# Designing an antibody against a DksA/TraR zinc finger

An arginine in a loop of the target lay at the center of the site, where loops of the starting antibody's heavy chain converged on it. The target was a DksA/TraR C4-type zinc finger domain-containing protein from Spirochaetota, possibly a single domain of it, and the binder was an antibody Fv. All structures and outcomes here were computed predictions, not laboratory measurements.

Target sequence: MDKKLLHQKEENIKNLIEQLRQTNEFLQKETGVIAPSVSLGRVTRMEAIGEKAINEHALSLNIQRINRLENALKRIEQGTYGLCIRCAKEIPEGRLEQVPEALLCVCCAEKKR

Starting design: VH: EVQLVESGGGLVQPGGSLRLSCAASGFTFNDLAMHWVRQAPGKGLEWVAAIGMGSGRTYYADSVKGRFTISADTSKNTAYLQMNSLRAEDTAVYYCSRPYDSDDRIVWGQGTLVTVSS VL: DIQMTQSPSSLSASVGDRVTITCRASQDIFDYFAWYQQKPGKAPKLLIYSADTLESGVPSRFSGSRSGTDFTLTISSLQPEDFATYYCQQYFSNRWTFGQGTKVEIK

The two are predicted to dock like this:
């Protein structure tokens, strides 16, 4: 992968991390304590509790993805980005467009079960 | 049933050359990376080189870069390590190793001894 | 390259003791991590892969765990045949690295 394409990938990954961090800030506000209210019905309170649980799961998944993306930035710095860790083939550009943090080519990913 | 067999080790003088072979058999997938790892007497494990058996892409430890060349013959499922300009510190048992087929297990050969001495 | 810092470098323990060996990676390697046992004159033997998965035929007294970049091998009740040197390894990249080893001696 040439230097220009690597710099483009690096910038795209940084932008994605920033977008995920902004989403997490929003989700953290939505996972705050739901205070009791005498004016709310039980169904409305149950809906609010359910939405909080969904948002907490989404927050956790985004934190995990940020960690994988930060690891991808380290791989760019180290010169190992975009190579399958099982077979050393280049990971296809289309896969890296969708999953910049990918460690396996499509073939090796399908072989693992 | 899966097997890695190293060969080609022996005694060689400093500055000399030697070629190691690693023949793989019994694997379902033959395009995964093949690695050489060495262990000097009384020392720990040191990774040496790797080759993608399908891609031909190579990797080298800094300690051997420029002196060792890893290659593959995919028709024979065999990797080679050409060792040139050998030094006393290259004395070690040399193992080949690769991932198993569908999981993260790592398979090792029995090793072949290389001795670099006057 | 990814450094694997293994500790202790050696230990002595009695049969029946619980033994713990640790390994720290210099960056996140997720679960692309293995433990090996090596006896003199033999090739390394895989004990644990994917950080916590026991290889077939390995006694259940061996276990592995991961917390972030810290990895632990535990032998719950040390046996005489467990006298060996143990190595950790990352396979997160095609440039493998190993810990320096831990020699386990039976008192």
């Amino acid at each position: 992968m040439d230097k220009k394409l690597l710099h483009q990938k690096e910038e795209n990954i940084k932008n994605l991390i920033e977008q995920l961090r902004q989403t997490n800030e929003f989700l953290q506000k939505e996972t705050g304590v739901i205070a009791p209210s005498v004016s709310l019905g039980r169904v409305t309170r149950m809906e609010a509790i359910g939405e909080k649980a969904i948002n907490e799961h989404a927050l956790s998944l985004n934190i995990q993805r940020i960690n994988r993306l930060e690891n991808a930035l380290k791989r760019i710095e180290q010169g190992t980005y975009g190579l399958c860790i099982r077979c050393a083939k280049e990971i296809p550009e289309g896969r890296l467009e969708q999953v910049p943090e990918a460690l396996l080519c499509v073939c090796c990913a399908e072989k693992k079960r | 049933e899966v097997q890695l067999v190293e060969s080609g080790g022996g005694l060689v003088q400093p500055g000399g050359s030697l070629r190691l072979s690693c023949a793989a058999s019994g694997f379902t997938f033959n395009d995964l990376a093949m690695h050489w790892v060495r262990q000097a007497p009384g020392k720990g494990l040191e990774w040496v080189a790797a080759i993608g058996m399908g891609s031909g892409r190579t990797y080298y430890a800094d300690s051997v870069k420029g002196r060792f060349t890893i290659s593959a013959d995919t028709s024979k499922n065999t990797a080679y390590l050409q060792m040139n300009s050998l030094r006393a510190e290259d004395t070690a048992v040399y193992y080949c190793s690769r991932p198993y087929d569908s999981d993260d297990r790592i398979v090792w050969g029995q090793g072949t001894l290389v001795t670099v001495s006057s | 390259d990814i450094q694997m810092t293994q500790s202790p470098s050696s230990l002595s323990a009695s049969v029946g003791d619980r033994v713990t060996i640790t390994c720290r990676a210099s960056q996140d390697i997720f679960d692309y991590f293995a433990w090996y046992q090596q006896k003199p004159g033999k090739a390394p033997k895989l004990l644990i892969y994917s950080a916590d998965t026991l290889e077939s035929g390995v006694p259940s007294r061996f276990s592995g765990s991961r917390s972030g970049t810290d990895f632990t091998l535990t032998i719950s009740s040390l046996q005489p045949e467990d006298f060996a040197t143990y190595y950790c390894q990352q396979y997160f990249s095609n440039r493998w690295t190993f810990g320096q080893g831990t020699k386990v001696e039976i008192k």

The prefixes H: and L: mark the binder's heavy and light chains, and target residues have no prefix. Numbering is sequential along each chain and follows no antibody scheme. Each variant was made from, and compared with, the best design so far, called the working design.

## The central loop and the helix beside it

At the start, CDR-H1 and CDR-H3 surrounded R86, while CDR-H2 lay over L83 and A88 to E90. The light chain covered the nonpolar I85 and L103 and the helix bearing R68 and N71.

The first variant combined H:L32T, L:D28N and L:F30S, and ranked far worse. H:L32 had packed against R86, L:F30 had rested on R68 and N71, and L:D28 had made a backbone hydrogen bond to N71. The variant could not be placed reliably on the target. Trading nonpolar side chains for smaller polar ones may have removed needed packing.

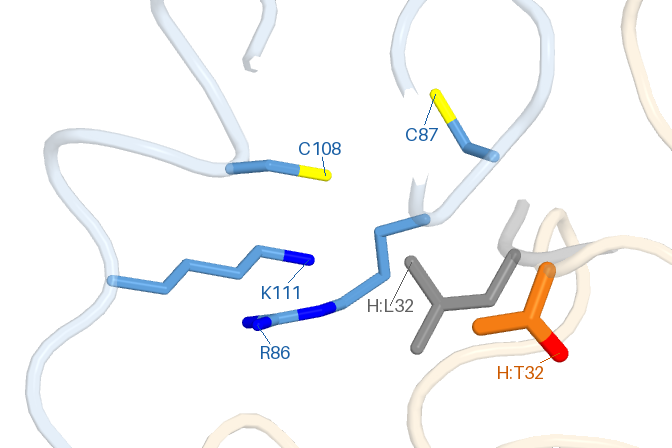
H:L32T near R86, C87 and K111, with the old side chain in gray, the new one in orange and target residues in blue. Each close-up shows one of several predicted models, with close polar atoms joined by dashes; the text counts only contacts that most of the models share.

H:G52V with H:D103S also ranked far lower. H:G52, in CDR-H2, had grazed C87 and A88, and H:D103, in CDR-H3, had made a backbone hydrogen bond to R86. No dependable complex emerged. A branched valine may have been too bulky for the glycine's place, although the lost aspartate could also have mattered.

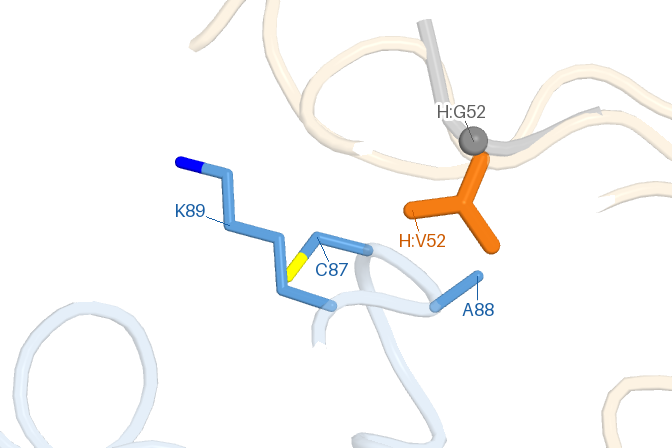
H:G52V laid onto the earlier design's pose, beside C87, A88 and K89.

The CDR-L3 substitutions L:F92L and L:S93N ranked better. The phenylalanine had packed against N71, R75 and L103, whereas leucine packed only against L103. L:N93 brushed I85, where serine had made no lasting contact. A smaller nonpolar residue perhaps fitted more easily beside the helix, but the contacts did not clearly explain the gain. This variant became the working design.

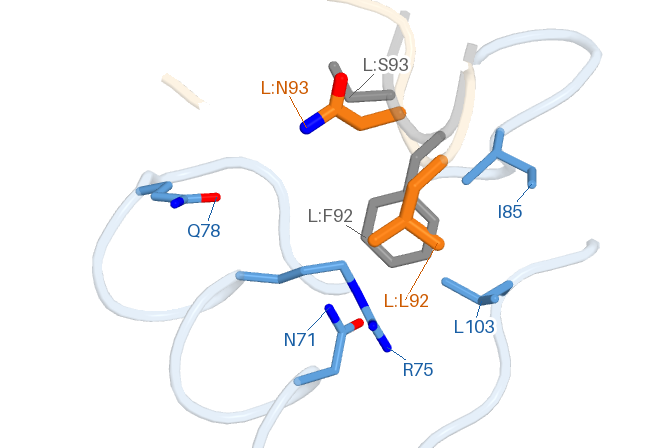
L:F92L and L:S93N among N71, R75, I85 and L103.

Adding H:S55N and L:D28L produced a design that ranked higher again. In CDR-H2, asparagine did what serine had done, hydrogen bonding to the A88 backbone and lying against K89. In CDR-L1, position 28 exchanged its backbone hydrogen bond to N71 for leucine packing on N67. This suggested that the helix welcomed a nonpolar partner, though the two effects were not separated. Both substitutions were kept.

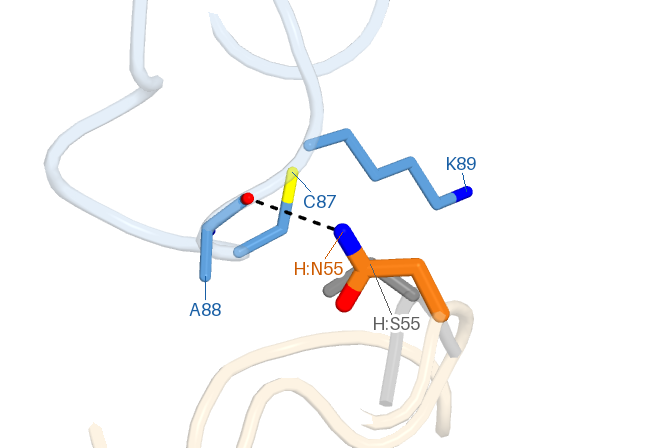
H:S55N beside C87, A88 and K89.

## Around R86 and the neighboring lysines

A variant carrying H:D31V and L:Y32K ranked far worse. H:D31 had formed salt bridges with K89 and K111, and L:Y32 had covered I85 and L103. The new binding geometry was uncertain. Removing an acid and adding a lysine made the binder more positive, probably a poor match for so basic a surface.

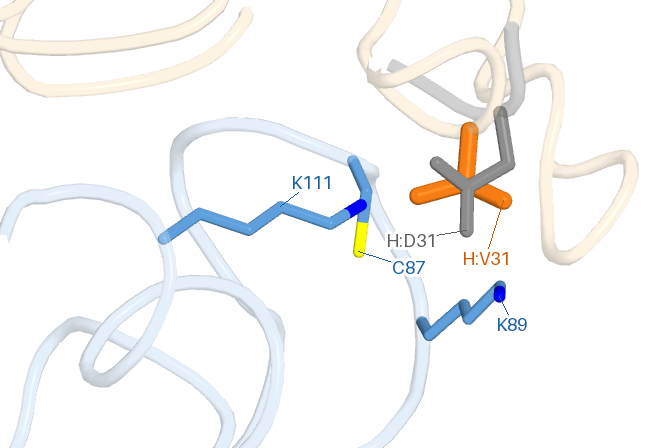
H:D31V superimposed on the earlier design's pose, near C87, K89 and K111.

H:L32M, together with the reversions L:L28D and L:N93S, ranked far lower. The replaced residues had packed on R86, packed on N67 and grazed I85, respectively. With no trustworthy model of the complex, the effect of a longer, more flexible methionine could not be told from that of undoing earlier substitutions.

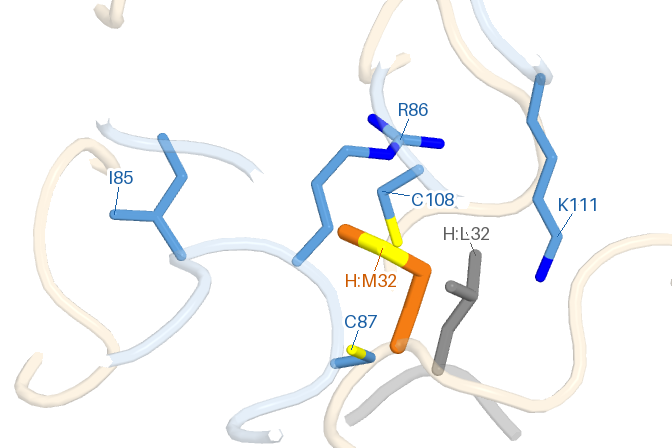
H:L32M laid onto the earlier design's pose, near R86, C87 and C108.

The pair H:G52L and H:S102Y ranked far worse. The glycine had sat at the edge of C87 and A88, and the CDR-H3 serine had lightly touched R86, K111 and K112. The variant settled into no convincing pose. Crowding was a plausible cause, consistent with the earlier valine at H:G52, but neither replacement of that glycine was tested alone.

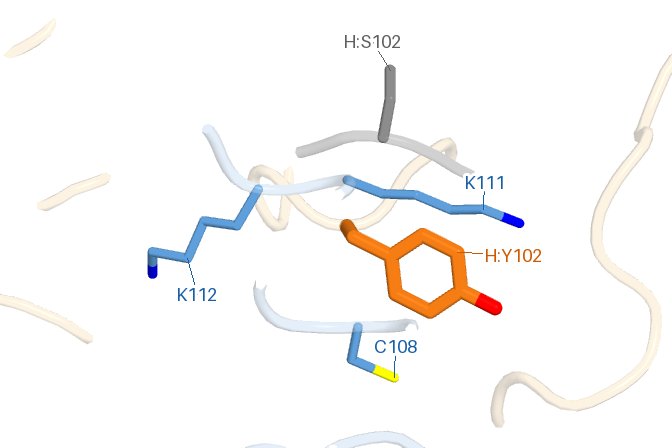
H:S102Y beside C108, K111 and K112.

With H:L32N, H:D104L and L:L28D, the design ranked far lower. H:N32 still packed on R86 and added a hydrogen bond to it, while L:D28 gave up N67 for its former backbone bond to N71. H:L104 packed on I85 and R86 but could not replace the aspartate's salt bridges to R86 and K112. The H:D31 bridge to K111 and the H:D103 backbone bond to R86 also disappeared. Extra packing around the arginine apparently did not make up for these losses.

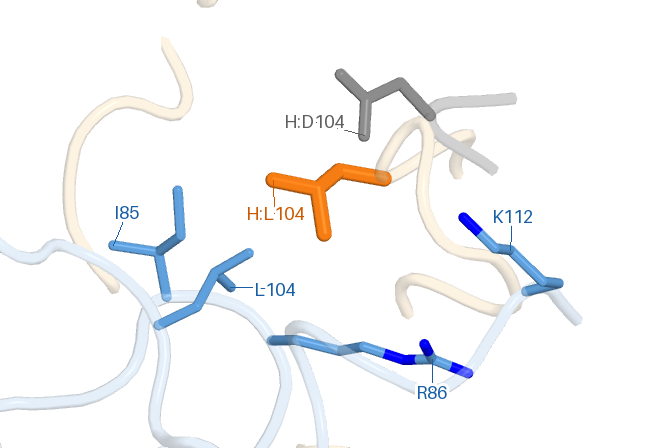
H:D104L among I85, R86, L104 and K112.

The combination of H:N30D, L:Y91D and L:N94I ranked better. In CDR-H1, H:D30 formed a salt bridge with K111, where asparagine had had no steady partner. In CDR-L3, a tyrosine that had only brushed I85 gave way to L:D91, which made both a salt bridge and a backbone hydrogen bond to R86. L:I94 merely grazed I85 and A88, losing the asparagine's I85 packing and its bond to the C84 backbone.

Elsewhere, L:D31 gained a salt bridge to K112, and L:Y32 packed against the same lysine. H:F29 lost its packing on K111, H:D31 its bridge to K111, and H:N55 its packing on K89. Pairing new carboxylates with basic residues was the likeliest source of the gain, and all three substitutions entered the working design.

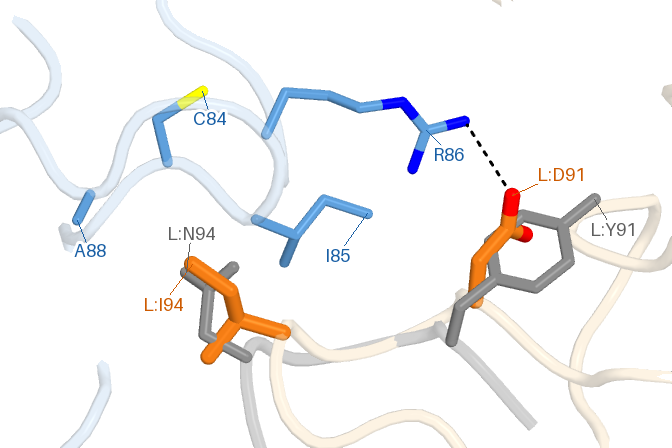
L:N94I and L:Y91D beside C84, I85, R86 and A88.

## The charged contacts across both chains

H:D30E, H:R57I and H:D101N together ranked far worse. Glutamate kept the charge at H:30 but lost the K111 bridge, suggesting that length mattered too. H:R57 had packed on L83 and A88 and bonded to the A88 backbone, whereas isoleucine scarcely reached A88. H:D101 had bridged to R86 and packed on R86 and K111, and the neutral asparagine held none of these contacts. L:D31 and L:Y32 also let go of K112.

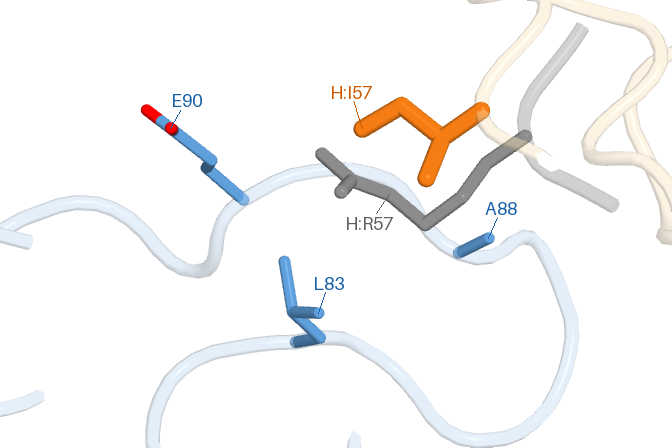
H:R57I near L83, A88 and E90.

In CDR-L3, L:D91E with the reversion L:L92F ranked far lower. Glutamate preserved the salt bridge to R86 but not the backbone hydrogen bond. Phenylalanine packed on N71 and L103, which the leucine by then touched only lightly, while L:F30 lost its packing on N71. The two larger side chains may have disturbed the fit between the central loop and the helix.

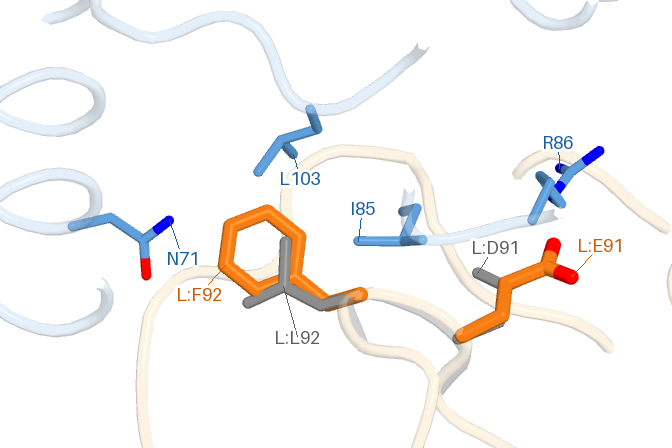
L:L92F and L:D91E with N71, I85, R86 and L103.

The next variant, L:D31I with L:Y49F, ranked far worse. Isoleucine could not sustain the CDR-L1 salt bridge to K112, and L:Y32 lost that lysine as well. The framework residue L:Y49 had lain against R113, but phenylalanine, lacking only the hydroxyl, made no steady contact. H:R57 also came away from A88. This basic end of the target seemed to prefer polar partners.

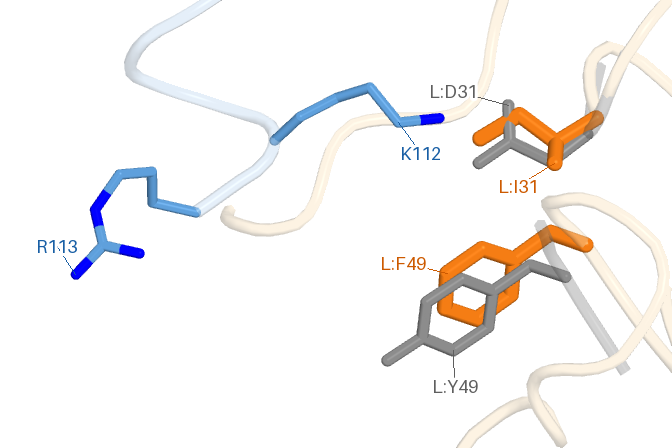
L:Y49F and L:D31I beside K112 and R113.

## CDR-H2 and the margins of the site

Two tyrosine substitutions in CDR-H2, H:N55Y and H:R57Y, ranked worse. Both original side chains had hydrogen bonded to the A88 backbone, and the arginine had also packed on L83 and A88. H:Y55 only skimmed K89, H:Y57 only skimmed A88 and E90, and the L:D31 and L:Y32 contacts with K112 were lost. The rigid rings probably could not bring a donor to the same stretch of backbone.

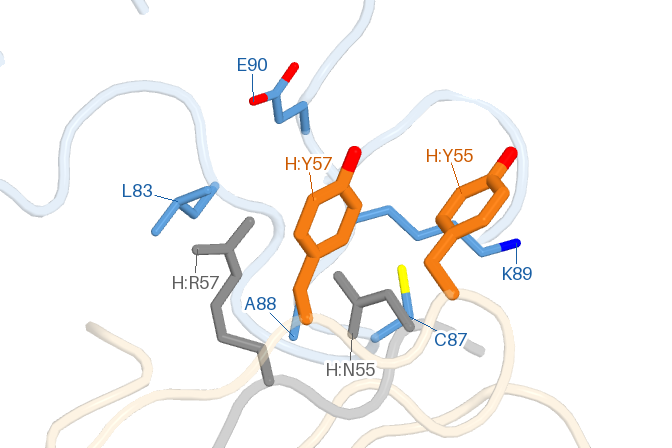
H:R57Y and H:N55Y near L83, A88, K89 and E90.

Pairing H:Y100L with L:L28D gave a variant that ranked far lower. The CDR-H3 tyrosine had lightly touched R86 and R113, and leucine grazed R86 alone. L:D28 brushed N67 and N71 in place of leucine's packing on N67. These modest local changes hardly explained the size of the fall. Indirect effects may have contributed, since the bridges from H:D30 to K111 and L:D31 to K112 broke, although H:D104 gained one to K112.

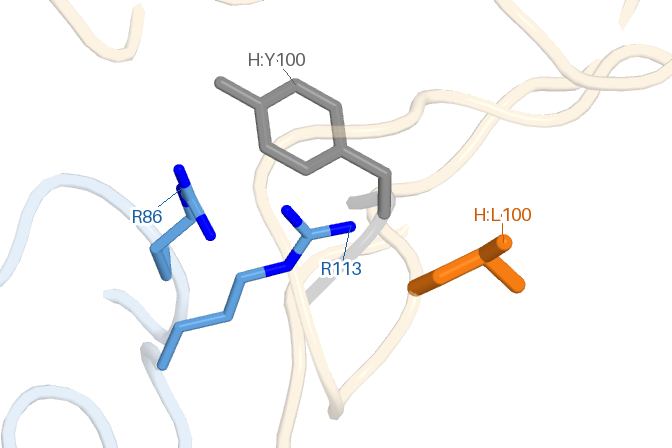
H:Y100L near R86 and R113.

The set H:R105K, L:F30Q and L:I94V ranked far worse. H:R105, in CDR-H3, had packed on R113 despite their like charges, L:F30 had spanned N67, R68 and N71, and L:I94 had grazed I85 and A88. The predicted complex was too uncertain to interpret. Losing the ring against the helix was a reasonable suspect, as with L:F30S, but other substitutions accompanied it both times.

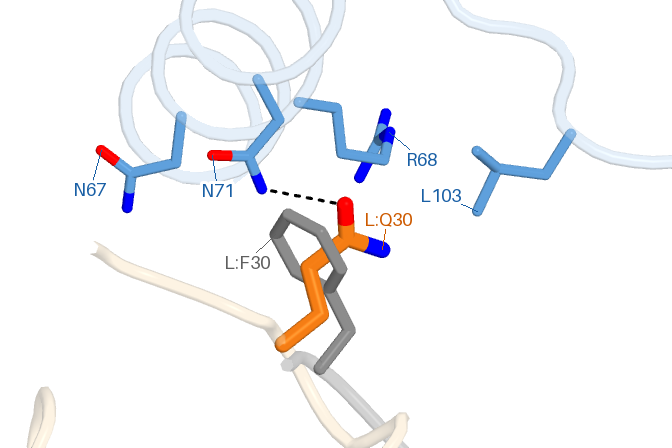
L:F30Q beside N67, R68, N71 and L103.

H:G54P and L:I94F ranked far lower. In CDR-H2, proline touched K89 as lightly as glycine had, while L:F94 packed on I85 and A88 more fully than isoleucine. However, H:D30 lost its K111 bridge, H:D31 its K89 packing, and H:R57 its bond to the A88 backbone. Either a stiffened loop or the bulkier ring could have shifted the heavy chain.

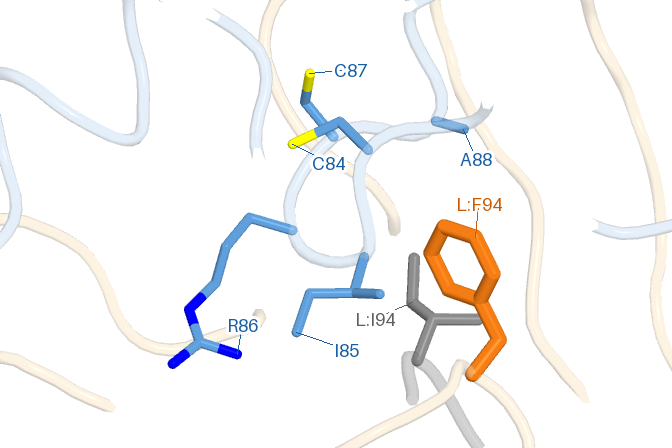
L:I94F near C84, I85, R86 and A88.

A variant with H:D31Y and L:Y32Q ranked far worse. The CDR-H1 salt bridge to K89 gave way to glancing tyrosine contacts with C87, K89, C107 and K111. In CDR-L1, packing on I85, L103 and K112 dwindled to light glutamine contacts with I85, R86 and L103. H:R57 and H:Y59 also lost their hold on A88. As with H:D31V and L:Y32K, the result implied that the acid, the ring or both were important.

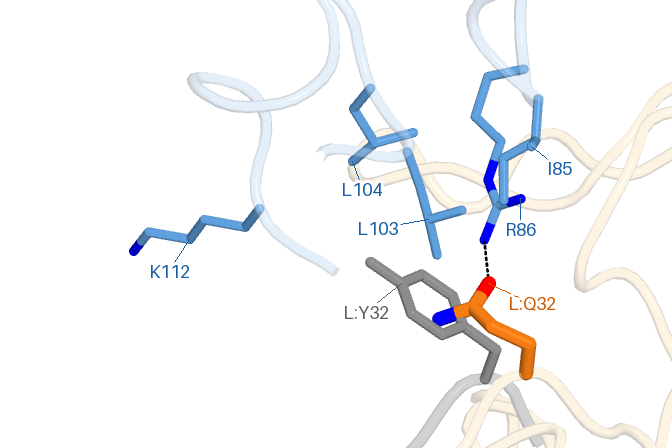
L:Y32Q among I85, R86, L103 and K112.

H:G54Y combined with H:N55F ranked far lower. Both new rings packed against K89, which the glycine had only grazed. Phenylalanine could not make the asparagine's hydrogen bond to the A88 backbone, and H:R57 lost its bond there too. Aromatic packing on the lysine appeared to be a poor exchange for those directed bonds.

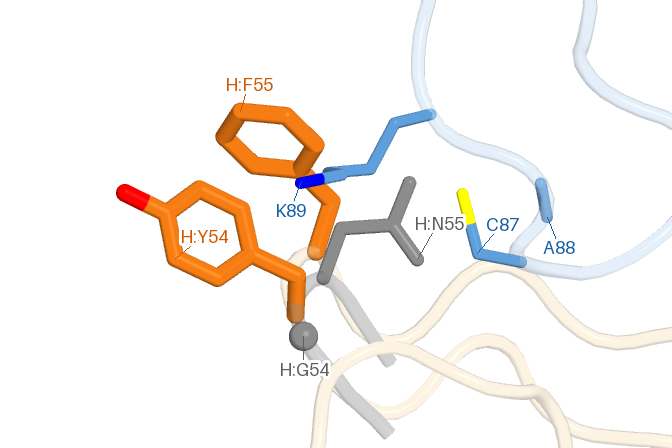
H:N55F and H:G54Y beside C87, A88 and K89.

## The whole interface

The best design overall carried H:N30D, H:S55N, L:D28L, L:Y91D, L:F92L, L:S93N and L:N94I. It ranked far better than the starting design, and its interface was predicted with confidence.

Final design: VH: EVQLVESGGGLVQPGGSLRLSCAASGFTFDDLAMHWVRQAPGKGLEWVAAIGMGNGRTYYADSVKGRFTISADTSKNTAYLQMNSLRAEDTAVYYCSRPYDSDDRIVWGQGTLVTVSS VL: DIQMTQSPSSLSASVGDRVTITCRASQLIFDYFAWYQQKPGKAPKLLIYSADTLESGVPSRFSGSRSGTDFTLTISSLQPEDFATYYCQQDLNIRWTFGQGTKVEIK

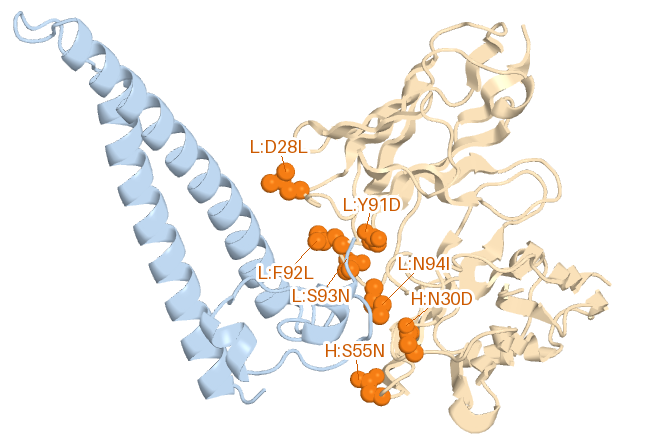
The final complex, with the target in pale blue, the binder in pale orange and side chains that differ from the start as orange spheres.

Because substitutions always came in groups, preferences at single positions remained inferences. Above all, the predictions favored aspartates facing the target's basic residues: L:D91 and H:D101 at R86, H:D31 at K89, H:D30 at K111 and L:D31 at K112. R86 was further held by packing from H:L32 and H:P99 and by a backbone hydrogen bond from H:A33.

Around those charges, the predictions favored the hydrogen bond donors H:N55 and H:R57 at the A88 backbone, a leucine at L:28 and an aromatic ring at L:30 against the helix, and L:Y32 over I85, L103 and K112. They disfavored variants that neutralized the aspartates or lengthened them to glutamate, replaced the glycines H:G52 or H:G54, or put rings in place of the CDR-H2 donors. Added packing was generally a poor trade when it cost the salt bridges or the hydrogen bonds to A88.